# Mutating a minibinder against a periplasmic heavy metal sensor

The surface this binder covers is mostly helical, with aromatic and aliphatic side chains set among charged ones. It belongs to a periplasmic heavy metal sensor from Desulfofervidus auxilii, and the sequence here may be just one domain of that protein. The binder has 73 residues in four helices. Every structure and binding effect below is computed, not measured.

Target sequence: MLLICVLATMSISWGESFRTFKDVKKQVITLRNWELMQEFNLEGERATEVFNILKKYDDEREKILVKRRQILKNLKEKVENPAIPEEELTKLIKEVKEIDAQLAELKGKEIKALSKVFSIREIGKYVLFMERFPRMMREALRMHRMQKRGLEDK

Starting binder: MDLEELFEIFEKLVDLAAKGDNKEMAKFIEENMDPNGRKIANALVKSLFEDIEYFTSDDNVDDLLDFIFKIVF

Here is the predicted structure of the unmutated complex.
């Protein structure tokens, strides 16, 4: 919450802040890691180990999510086509269900890996952080875009 | 802290993330964590939001964020 409140009063231009799509992902990872270090008081090898665990599961989630996008694209292209047999649609729906099960299992594995570095209290804080922080970022972005629209209309 | 220092910190963090060098990332964050650490974090968020708007049309912003946030969170 403090991060979001201060944003409205700070204006910093990075000049050539032009970035590729991949750079946006890297910036989100950087911000997450920065905030985790502050909130959990991470230092030294403990911080390195946490970041290594998170990177492993970031990479695994990306692979699965790319596959999920491709399956959904196939389903979208075929679902309204009456020439496509229902058996083919059933197979694609099953593939989506299997992918979603993999994502859920991966989250459990990440928390288990983190339990080797985090206490139970820190795991609880981590679960809450991972739920809260992206919601706060979306709301902050929404407010930033509304503010920019207001300035441009003047 | 001046704008040039913030820009250098931002570029270093993005470079470290690109390399996947988490030992150096943790060290760099630790070295720059101070009473003004909220200013650095806020500058990172602001830069991120401006990059999102610069790279992505309004129609694609939600799709970009949905994909990236599912990876990271």
């Amino acid at each position: 919450m403090l991060l979001i409140c201060v944003l409205a009063t700070m204006s910093i231009s990075w000049g050539e802040s032009f970035r590729t799509f991949k750079d946006v992902k890297k910036q989100v990872i950087t911000l997450r890691n920065w905030e985790l270090m502050q909130e959990f008081n991470l230092e030294g090898e403990r911080a390195t180990e946490v970041f290594n665990i998170l990177k492993k599961y970031d990479d695994e989630r990306e692979k699965i999510l790319v596959k999920r996008r491709q399956i959904l694209k196939n389903l979208k292209e075929k679902v309204e086509n009456p020439a496509i047999p229902e058996e083919e649609l059933t197979k694609l729906i099953k593939e989506v269900k299997e992918i979603d099960a993999q994502l859920a299992e991966l989250k459990g594995k990440e928390i288990k890996a983190l339990s080797k570095v985090f206490s139970i209290r820190e795991i609880g804080k981590y679960v809450l952080f991972m739920e809260r922080f992206p919601r706060m970022m979306r709301e902050a972005l929404r407010m930033h875009r509304m503010q920019k629209r207001g300035l441009e209309d003047k | 802290m001046d704008l040039e220092e913030l820009f250098e910190i931002f570029e270093k963090l993005v470079d470290l993330a690109a390399k996947g060098d988490n030992k150096e990332m943790a060290k760099f964050i630790e070295e720059n964590m101070d009473p003004n650490g909220r200013k650095i974090a806020n500058a990172l968020v602001k830069s991120l939001f401006e990059d999102i708007e610069y790279f992505t049309s309004d129609d694609n912003v939600d799709d970009l964020l949905d994909f990236i946030f599912k990876i990271v969170f």

Each mutant is built on the best design so far and compared with it. Mutations are always in the binder.

## 1. Tyr54Lys/Phe55Leu/Phe73Ala

Tyr54 has no lasting target contact, Phe55 lies against target Arg19 and Thr20, and the terminal Phe73 nestles among target Val28, Arg32, Met130, Phe133, Pro134 and Met137. The prediction flags possibly no change in affinity, so the starting design stays. Lys54 remains free and Leu55 keeps Thr20. Ala73 keeps Pro134, and its backbone hydrogen-bonds to target Lys107. The terminal ring appears dispensable despite its many neighbours.

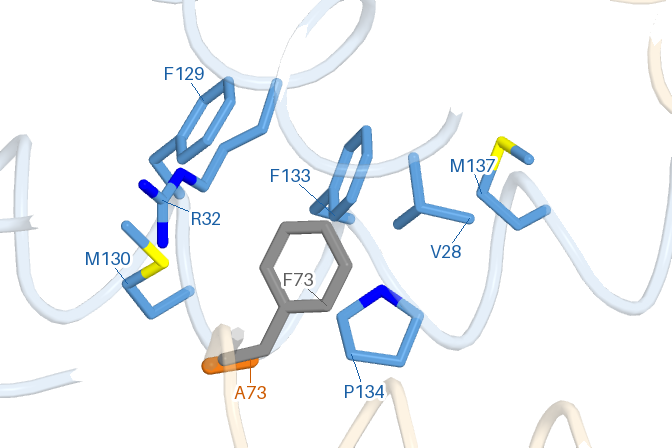
Phe73Ala near target Val28, Phe133 and Pro134, with the old side chain gray, the new one orange and target residues blue. Only one of the repeated predictions is pictured each time, with dashes for its possible hydrogen bonds; only those that persist from model to model count as bonds in the text.

## 2. Met33Asn/Asp51Phe/Ile68Leu

Loop residue Met33 touches target Trp34 and Gln38, Asp51 hydrogen-bonds to target Gln27, and Ile68 meets target Phe21, Val24, Lys25 and Val28. Modelling places the mutant level with the best design so far, which stays. Asn33 hydrogen-bonds to Gln38, Leu68 loses Val28, and the binder's new Phe51 reaches target Ile4, Phe18 and Val24. Gains and losses may cancel.

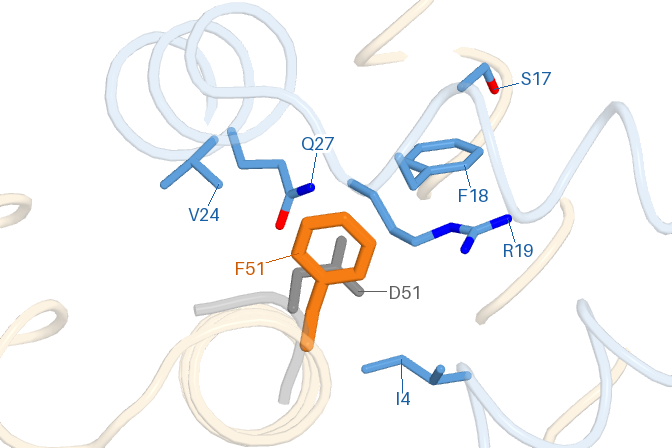
Asp51Phe with target Ile4, Phe18, Val24 and Gln27.

## 3. Arg38Asn/Lys70Tyr

Arg38 forms a salt bridge with target Glu35 and a hydrogen bond with target Gln38. Lys70 rests on target Leu65, near the like-charged Arg68. The pair seems to diminish predicted affinity and is dropped. Tyr70 reaches target Arg61, Leu65 and Leu103, but Asn38 holds nothing steadily. Losing the salt bridge may outweigh the added packing.

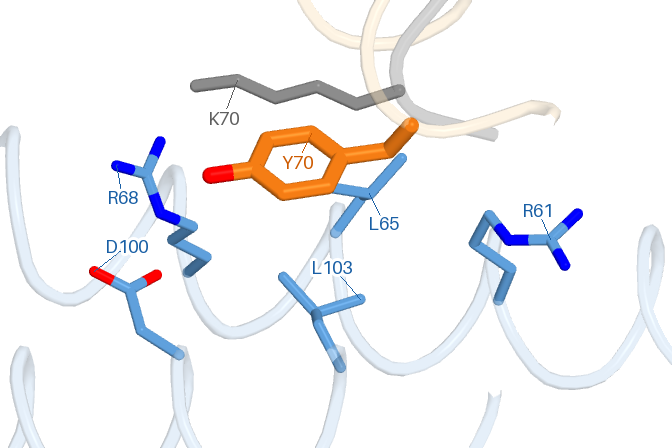
Lys70Tyr with target Arg61, Leu65, Arg68 and Leu103.

## 4. Leu3Gln/Ala26Ser

Leu3 has no regular partner, while Ala26 in helix 2 sits against target Ala47 and Phe51. Affinity is flagged as possibly unchanged in the model, and the pair is not kept. Gln3 stays free. Ser26 keeps both contacts, adds target Met37 and hydrogen-bonds to target Thr48. That bond may only repay the cost of taking a hydroxyl out of water.

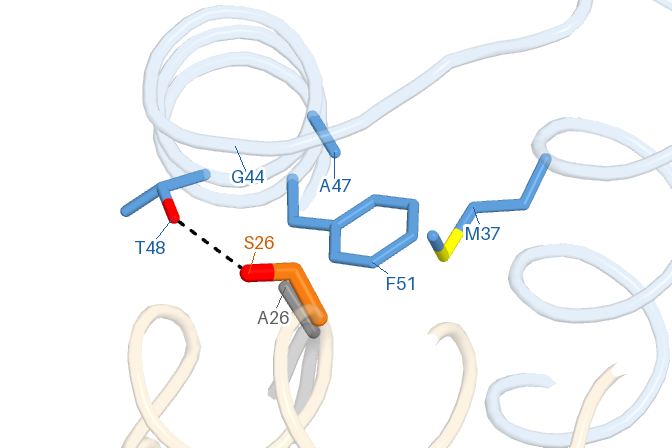
Ala26Ser with target Met37, Ala47, Thr48 and Phe51.

## 5. Met33His/Ile71Lys

Met33 leans on target Trp34 and Gln38. Ile71, in helix 4, fits among target Lys25, Asp58, Glu62 and Leu65, with its backbone hydrogen-bonded to Arg61. The computed ranking puts the mutant far below the best design so far, and it is discarded. No reliable binding arrangement emerges, so there are no new contacts to read, and either mutation could be responsible.

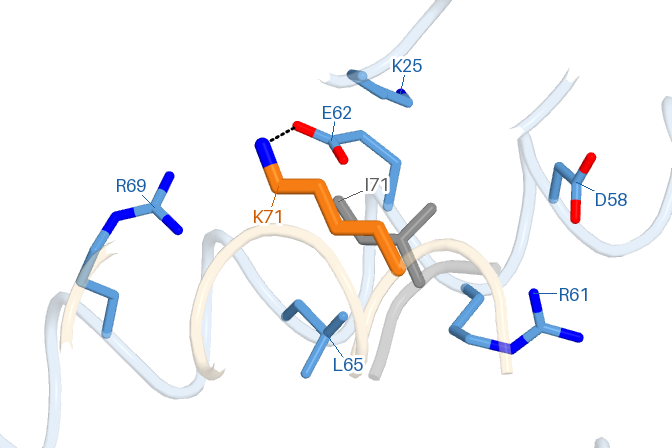
Ile71Lys with target Lys25, Asp58, Glu62 and Leu65.

## 6. Val14Leu/Tyr54His

Val14 in helix 1 only grazes target Lys26 and Gln27, and Tyr54 stands clear of the target. These mutations seem to leave predicted affinity intact and are set aside. Leu14 settles against Gln27, while His54 finds no partner. One added contact is apparently too little to matter.

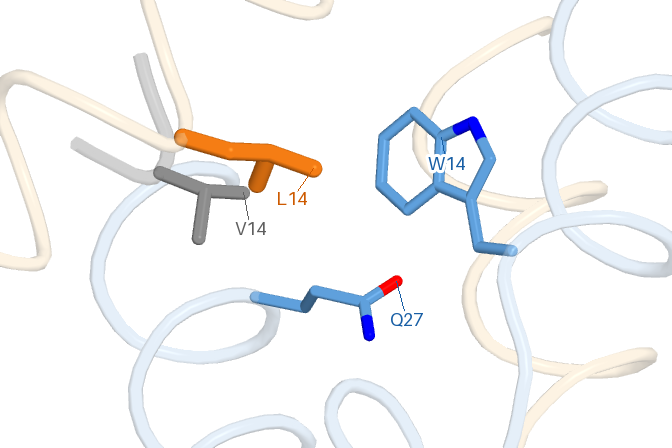
Val14Leu with target Trp14 and Gln27.

## 7. Asn22Gly/Ala41Asn/Leu48Ile

Asn22 lies on target Phe51 and hydrogen-bonds to both its backbone and target Asn52. Ala41 skims target Leu31, Trp34 and Glu35, and Leu48 meets target Gln27 and Val28. The prediction flags a possible affinity loss, so none is kept. Gly22 retains only a backbone bond to Asn52, Asn41 touches Glu35, and Ile48 trades Val28 for target Leu31. Removing the Asn22 side chain is a plausible cost, though it is not tested alone.

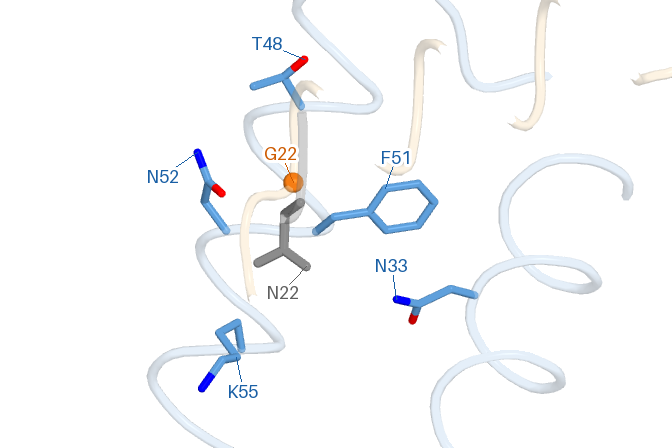
Asn22Gly with target Phe51 and Asn52.

## 8. Ile71His

This mutant changes only Ile71, which sits among target Lys25, Asp58, Glu62 and Leu65. Modelling places it far below the best design so far, and it is rejected. Again the complex cannot be modelled with confidence, and this time one mutation suffices. Together with mutant 5, this suggests the site needs a compact nonpolar side chain despite its charged surroundings.

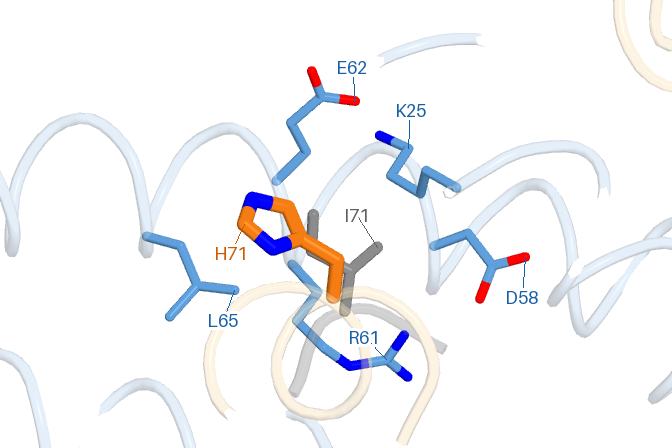
Ile71His with target Lys25, Asp58, Arg61, Glu62 and Leu65.

## 9. Glu53Ile/Val72Thr

Glu53 forms a salt bridge with target Lys148. Val72 contacts target Val28, Ile29 and Arg32, and its backbone hydrogen-bonds to Arg32. The pair seems to weaken predicted binding and is dropped. The binder shifts, bringing Ile53 onto target Ala140, Leu141 and His144, and Thr72 onto target Met130, Phe133 and Pro134. Both original anchors are gone, which probably costs more than the new contacts return.

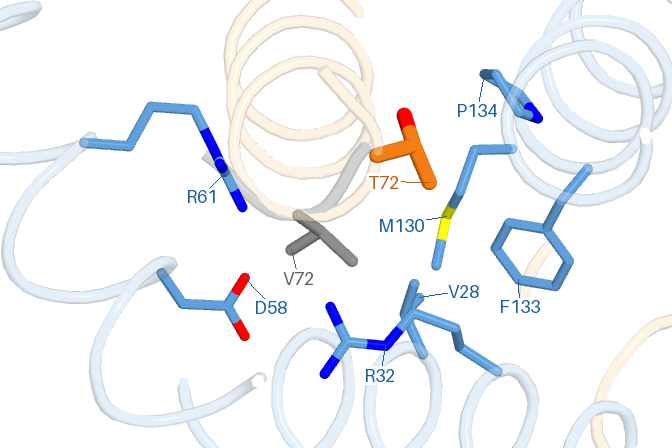
Val72Thr with target Val28, Arg32, Met130, Phe133 and Pro134.

## 10. Ala17Val/Ser47Thr/Phe55Leu

Ala17 touches target Lys26, Ser47 touches target Trp14, and Phe55 covers target Arg19 and Thr20. The prediction flags a possible affinity gain, and all three are carried forward. Val17 spans target Lys26, Ile29 and Thr30, Thr47 stays on Trp14, and Leu55 only brushes target Arg19 and Phe21. Valine filling spare room is a reasonable explanation, but the credit belongs to the trio.

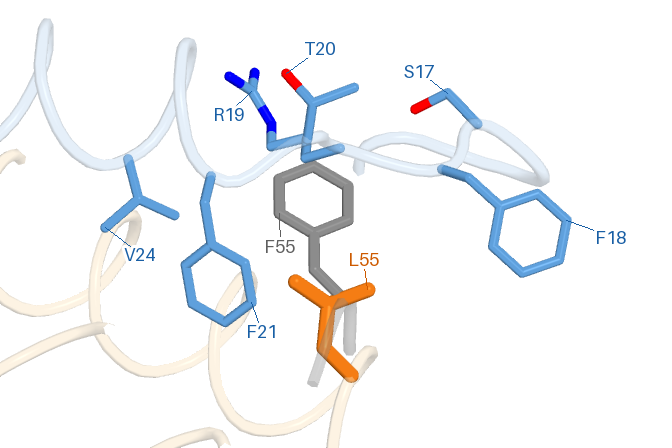
Phe55Leu with target Arg19, Thr20 and Phe21.

## 11. Glu30Arg/Phe49Tyr/Asp51Gly

Glu30 hydrogen-bonds to the backbone of target Gly44, beside the like-charged Glu43. Phe49 contacts target Leu7, Ala140, Leu141 and His144. Asp51 now pairs with target Arg19 as well as Gln27. The computed ranking falls below the best design so far, and the mutant is dropped. Arg30 gains a salt bridge to Glu43, Tyr49 hydrogen-bonds to the backbone of target Met137 and Arg138, and Gly51 makes only faint contact. Glycine may loosen helix 3, or the tyrosine hydroxyl may suit this nonpolar patch poorly.

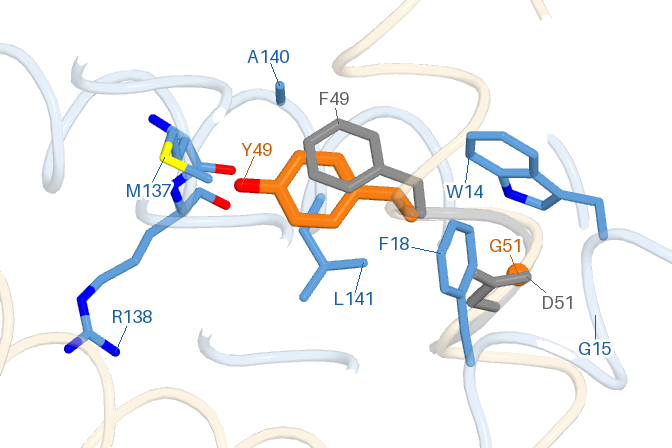
Phe49Tyr and Asp51Gly with target Trp14, Phe18, Met137, Arg138 and Leu141.

## 12. Leu44Met/Leu48Ile

In helix 3, Leu44 lies against target Thr30 and Leu31, and Leu48 against target Val24, Gln27 and Val28. The pair seems to enhance predicted affinity greatly and is carried forward. Met44 adds target Trp34, while Ile48 touches Gln27, Val28, Leu31 and Met137. Binder Phe10 and Val14 also gain contact with Thr30. Flexible methionine and branched isoleucine probably fit this surface more closely. Ile48 also appears in the lower-ranked mutant 7, so it guarantees nothing by itself.

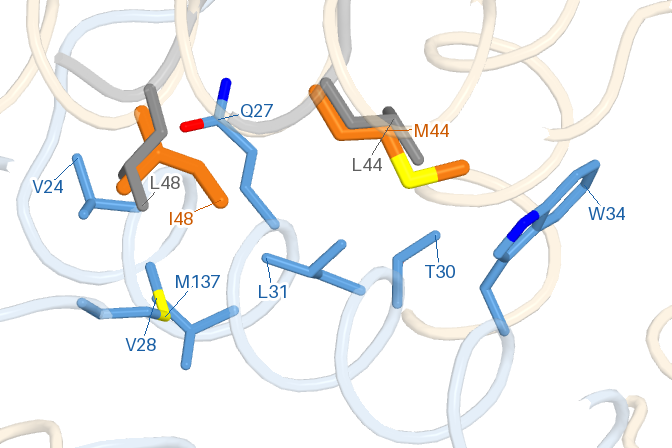
Leu44Met and Leu48Ile with target Val28, Leu31, Trp34 and Met137.

## 13. Leu13Ser/Lys70Leu

Leu13 covers target Thr30 and Trp34, and Lys70 rests on target Leu65 near Arg68. The model flags a possible affinity loss, and the pair is discarded. Ser13 hardly reaches either partner, while Leu70 keeps Leu65. Lost nonpolar packing on Trp34 may outweigh any relief from charge repulsion.

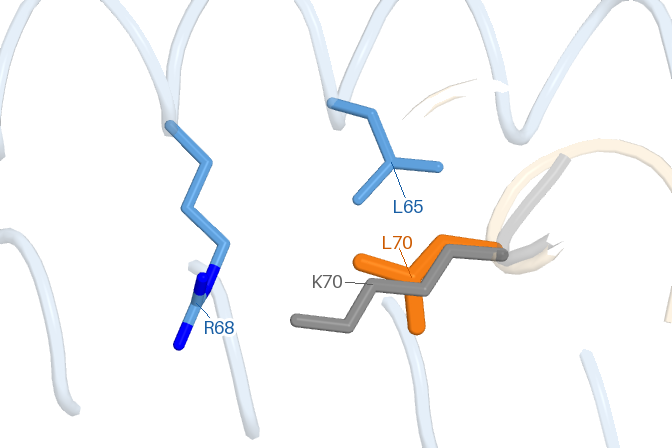
Lys70Leu with target Leu65 and Arg68.

## 14. Ala18Val/Tyr54Leu

Ala18 touches target Lys26, and Tyr54 still has no stable partner. Modelling places the mutant level with the best design so far, which stays. Val18 touches only the same lysine and Leu54 remains free, so the extra nonpolar surface seems to have little to bury itself against.

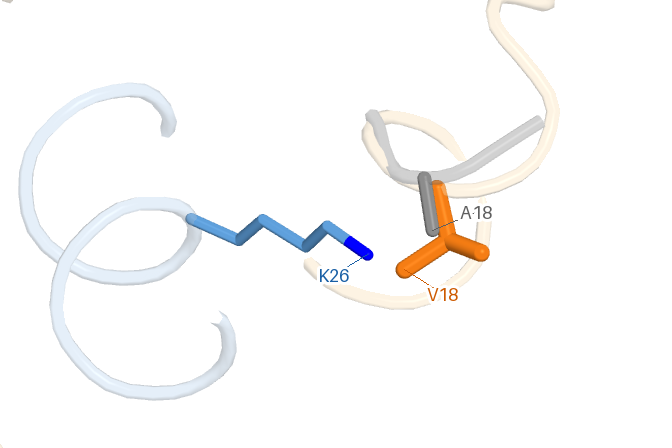
Ala18Val with target Lys26.

## 15. Leu3Met/Leu13Ile/Glu53Arg

Leu3 lies away from the interface, Leu13 covers target Thr30 and Trp34, and Glu53 currently hydrogen-bonds to target His144. The trio seems to diminish predicted affinity and is dropped. Met3 stays free and Ile13 keeps both partners, but Arg53 puts a positive charge against target Lys148. As in mutant 9, removing the acid from this basic region may be the cost.

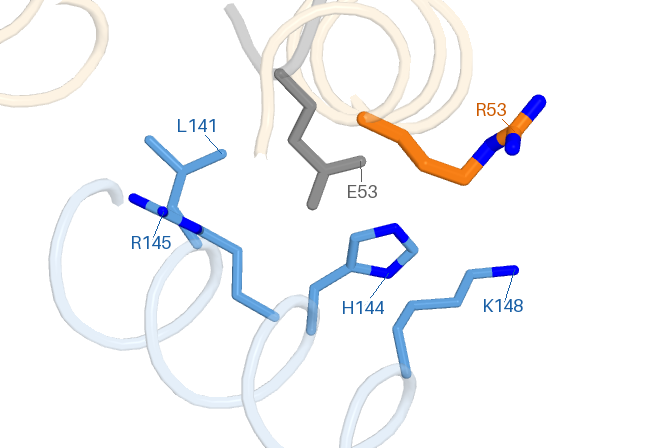
Glu53Arg with target His144, Arg145 and Lys148.

## 16. Phe67Arg

Phe67, in helix 4, contacts target Phe21, Leu65, Val66 and Arg69. The prediction flags a possible affinity gain, and the mutation is carried forward. Arg67 keeps only Phe21 and Arg69, and the latter shares its charge. The gain belongs to this single mutation, but the contacts do not explain it.

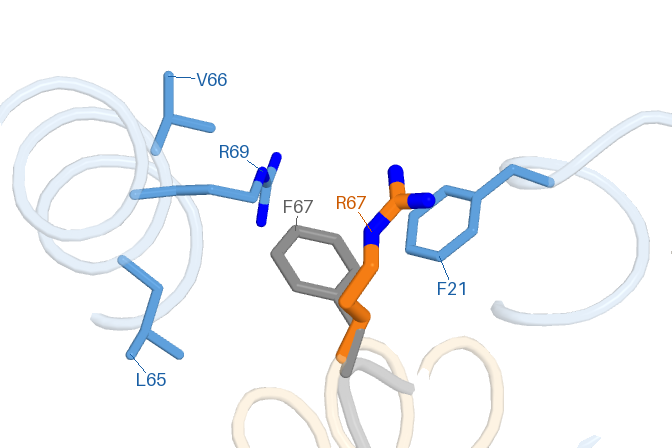
Phe67Arg with target Phe21, Leu65, Val66 and Arg69.

## 17. Asp51Ser/Phe73Ala

Asp51 pairs with target Arg19 and Gln27, and Phe73 lies among target Val28, Arg32, Met130, Phe133 and Pro134. The computed ranking is about level with the best design so far, which stays. Ser51 loses the salt bridge but keeps the Gln27 hydrogen bond and touches target Phe18. Ala73 again keeps Pro134 and bonds to target Lys107 through its backbone. Neither original side chain appears essential.

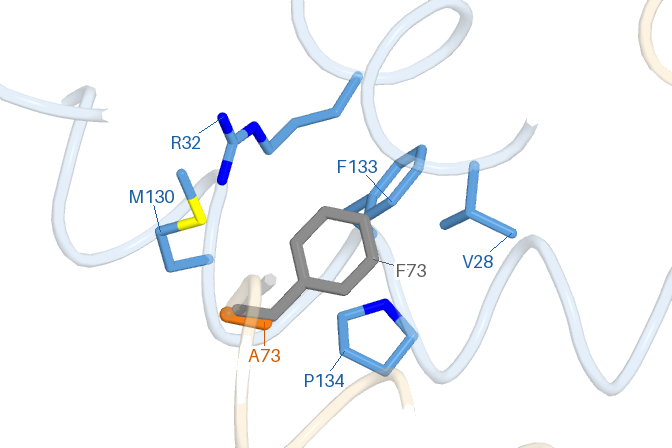
Phe73Ala with target Val28, Arg32, Met130, Phe133 and Pro134.

## The final design

The best design overall is mutant 16, which carries Ala17Val/Leu44Met/Ser47Thr/Leu48Ile/Phe55Leu/Phe67Arg. It is predicted to bind far better than the start, with a confidently modelled interface.

Final binder: MDLEELFEIFEKLVDLVAKGDNKEMAKFIEENMDPNGRKIANAMVKTIFEDIEYLTSDDNVDDLLDRIFKIVF

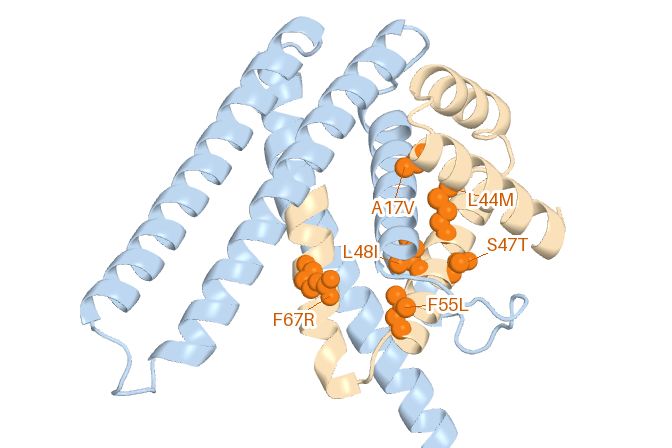
The final complex, with the target pale blue, the binder pale orange and the side chains that differ from the start as orange spheres.

## What this target wants

The predictions favor well-fitted nonpolar side chains along the target helix from Lys26 to Trp34: binder Leu13, Val17, Met44 and Ile48, although these are tested only in combinations. In helix 4 they favor isoleucine at 71, the clearest requirement, and arginine over phenylalanine at 67. Binder Phe49 and Phe69 cover the target patch from Pro134 to His144, and Val72 sits on target Val28, Ile29 and Arg32.

Around this core, the models favor keeping binder Asn22 for its hydrogen bonds and Glu53 facing target His144 and Lys148. Binder Asp58 and Asp66, never mutated here, pair with target arginines nearby. Binder positions 54 and 73 appear tolerant, and 51 accepts serine or phenylalanine.

The predictions argue most strongly against histidine, and probably lysine, at binder position 71. With less certainty, they disfavor glycine at 22 or 51, serine at 13, threonine at 72, and replacing Arg38, Glu53 or Lys70.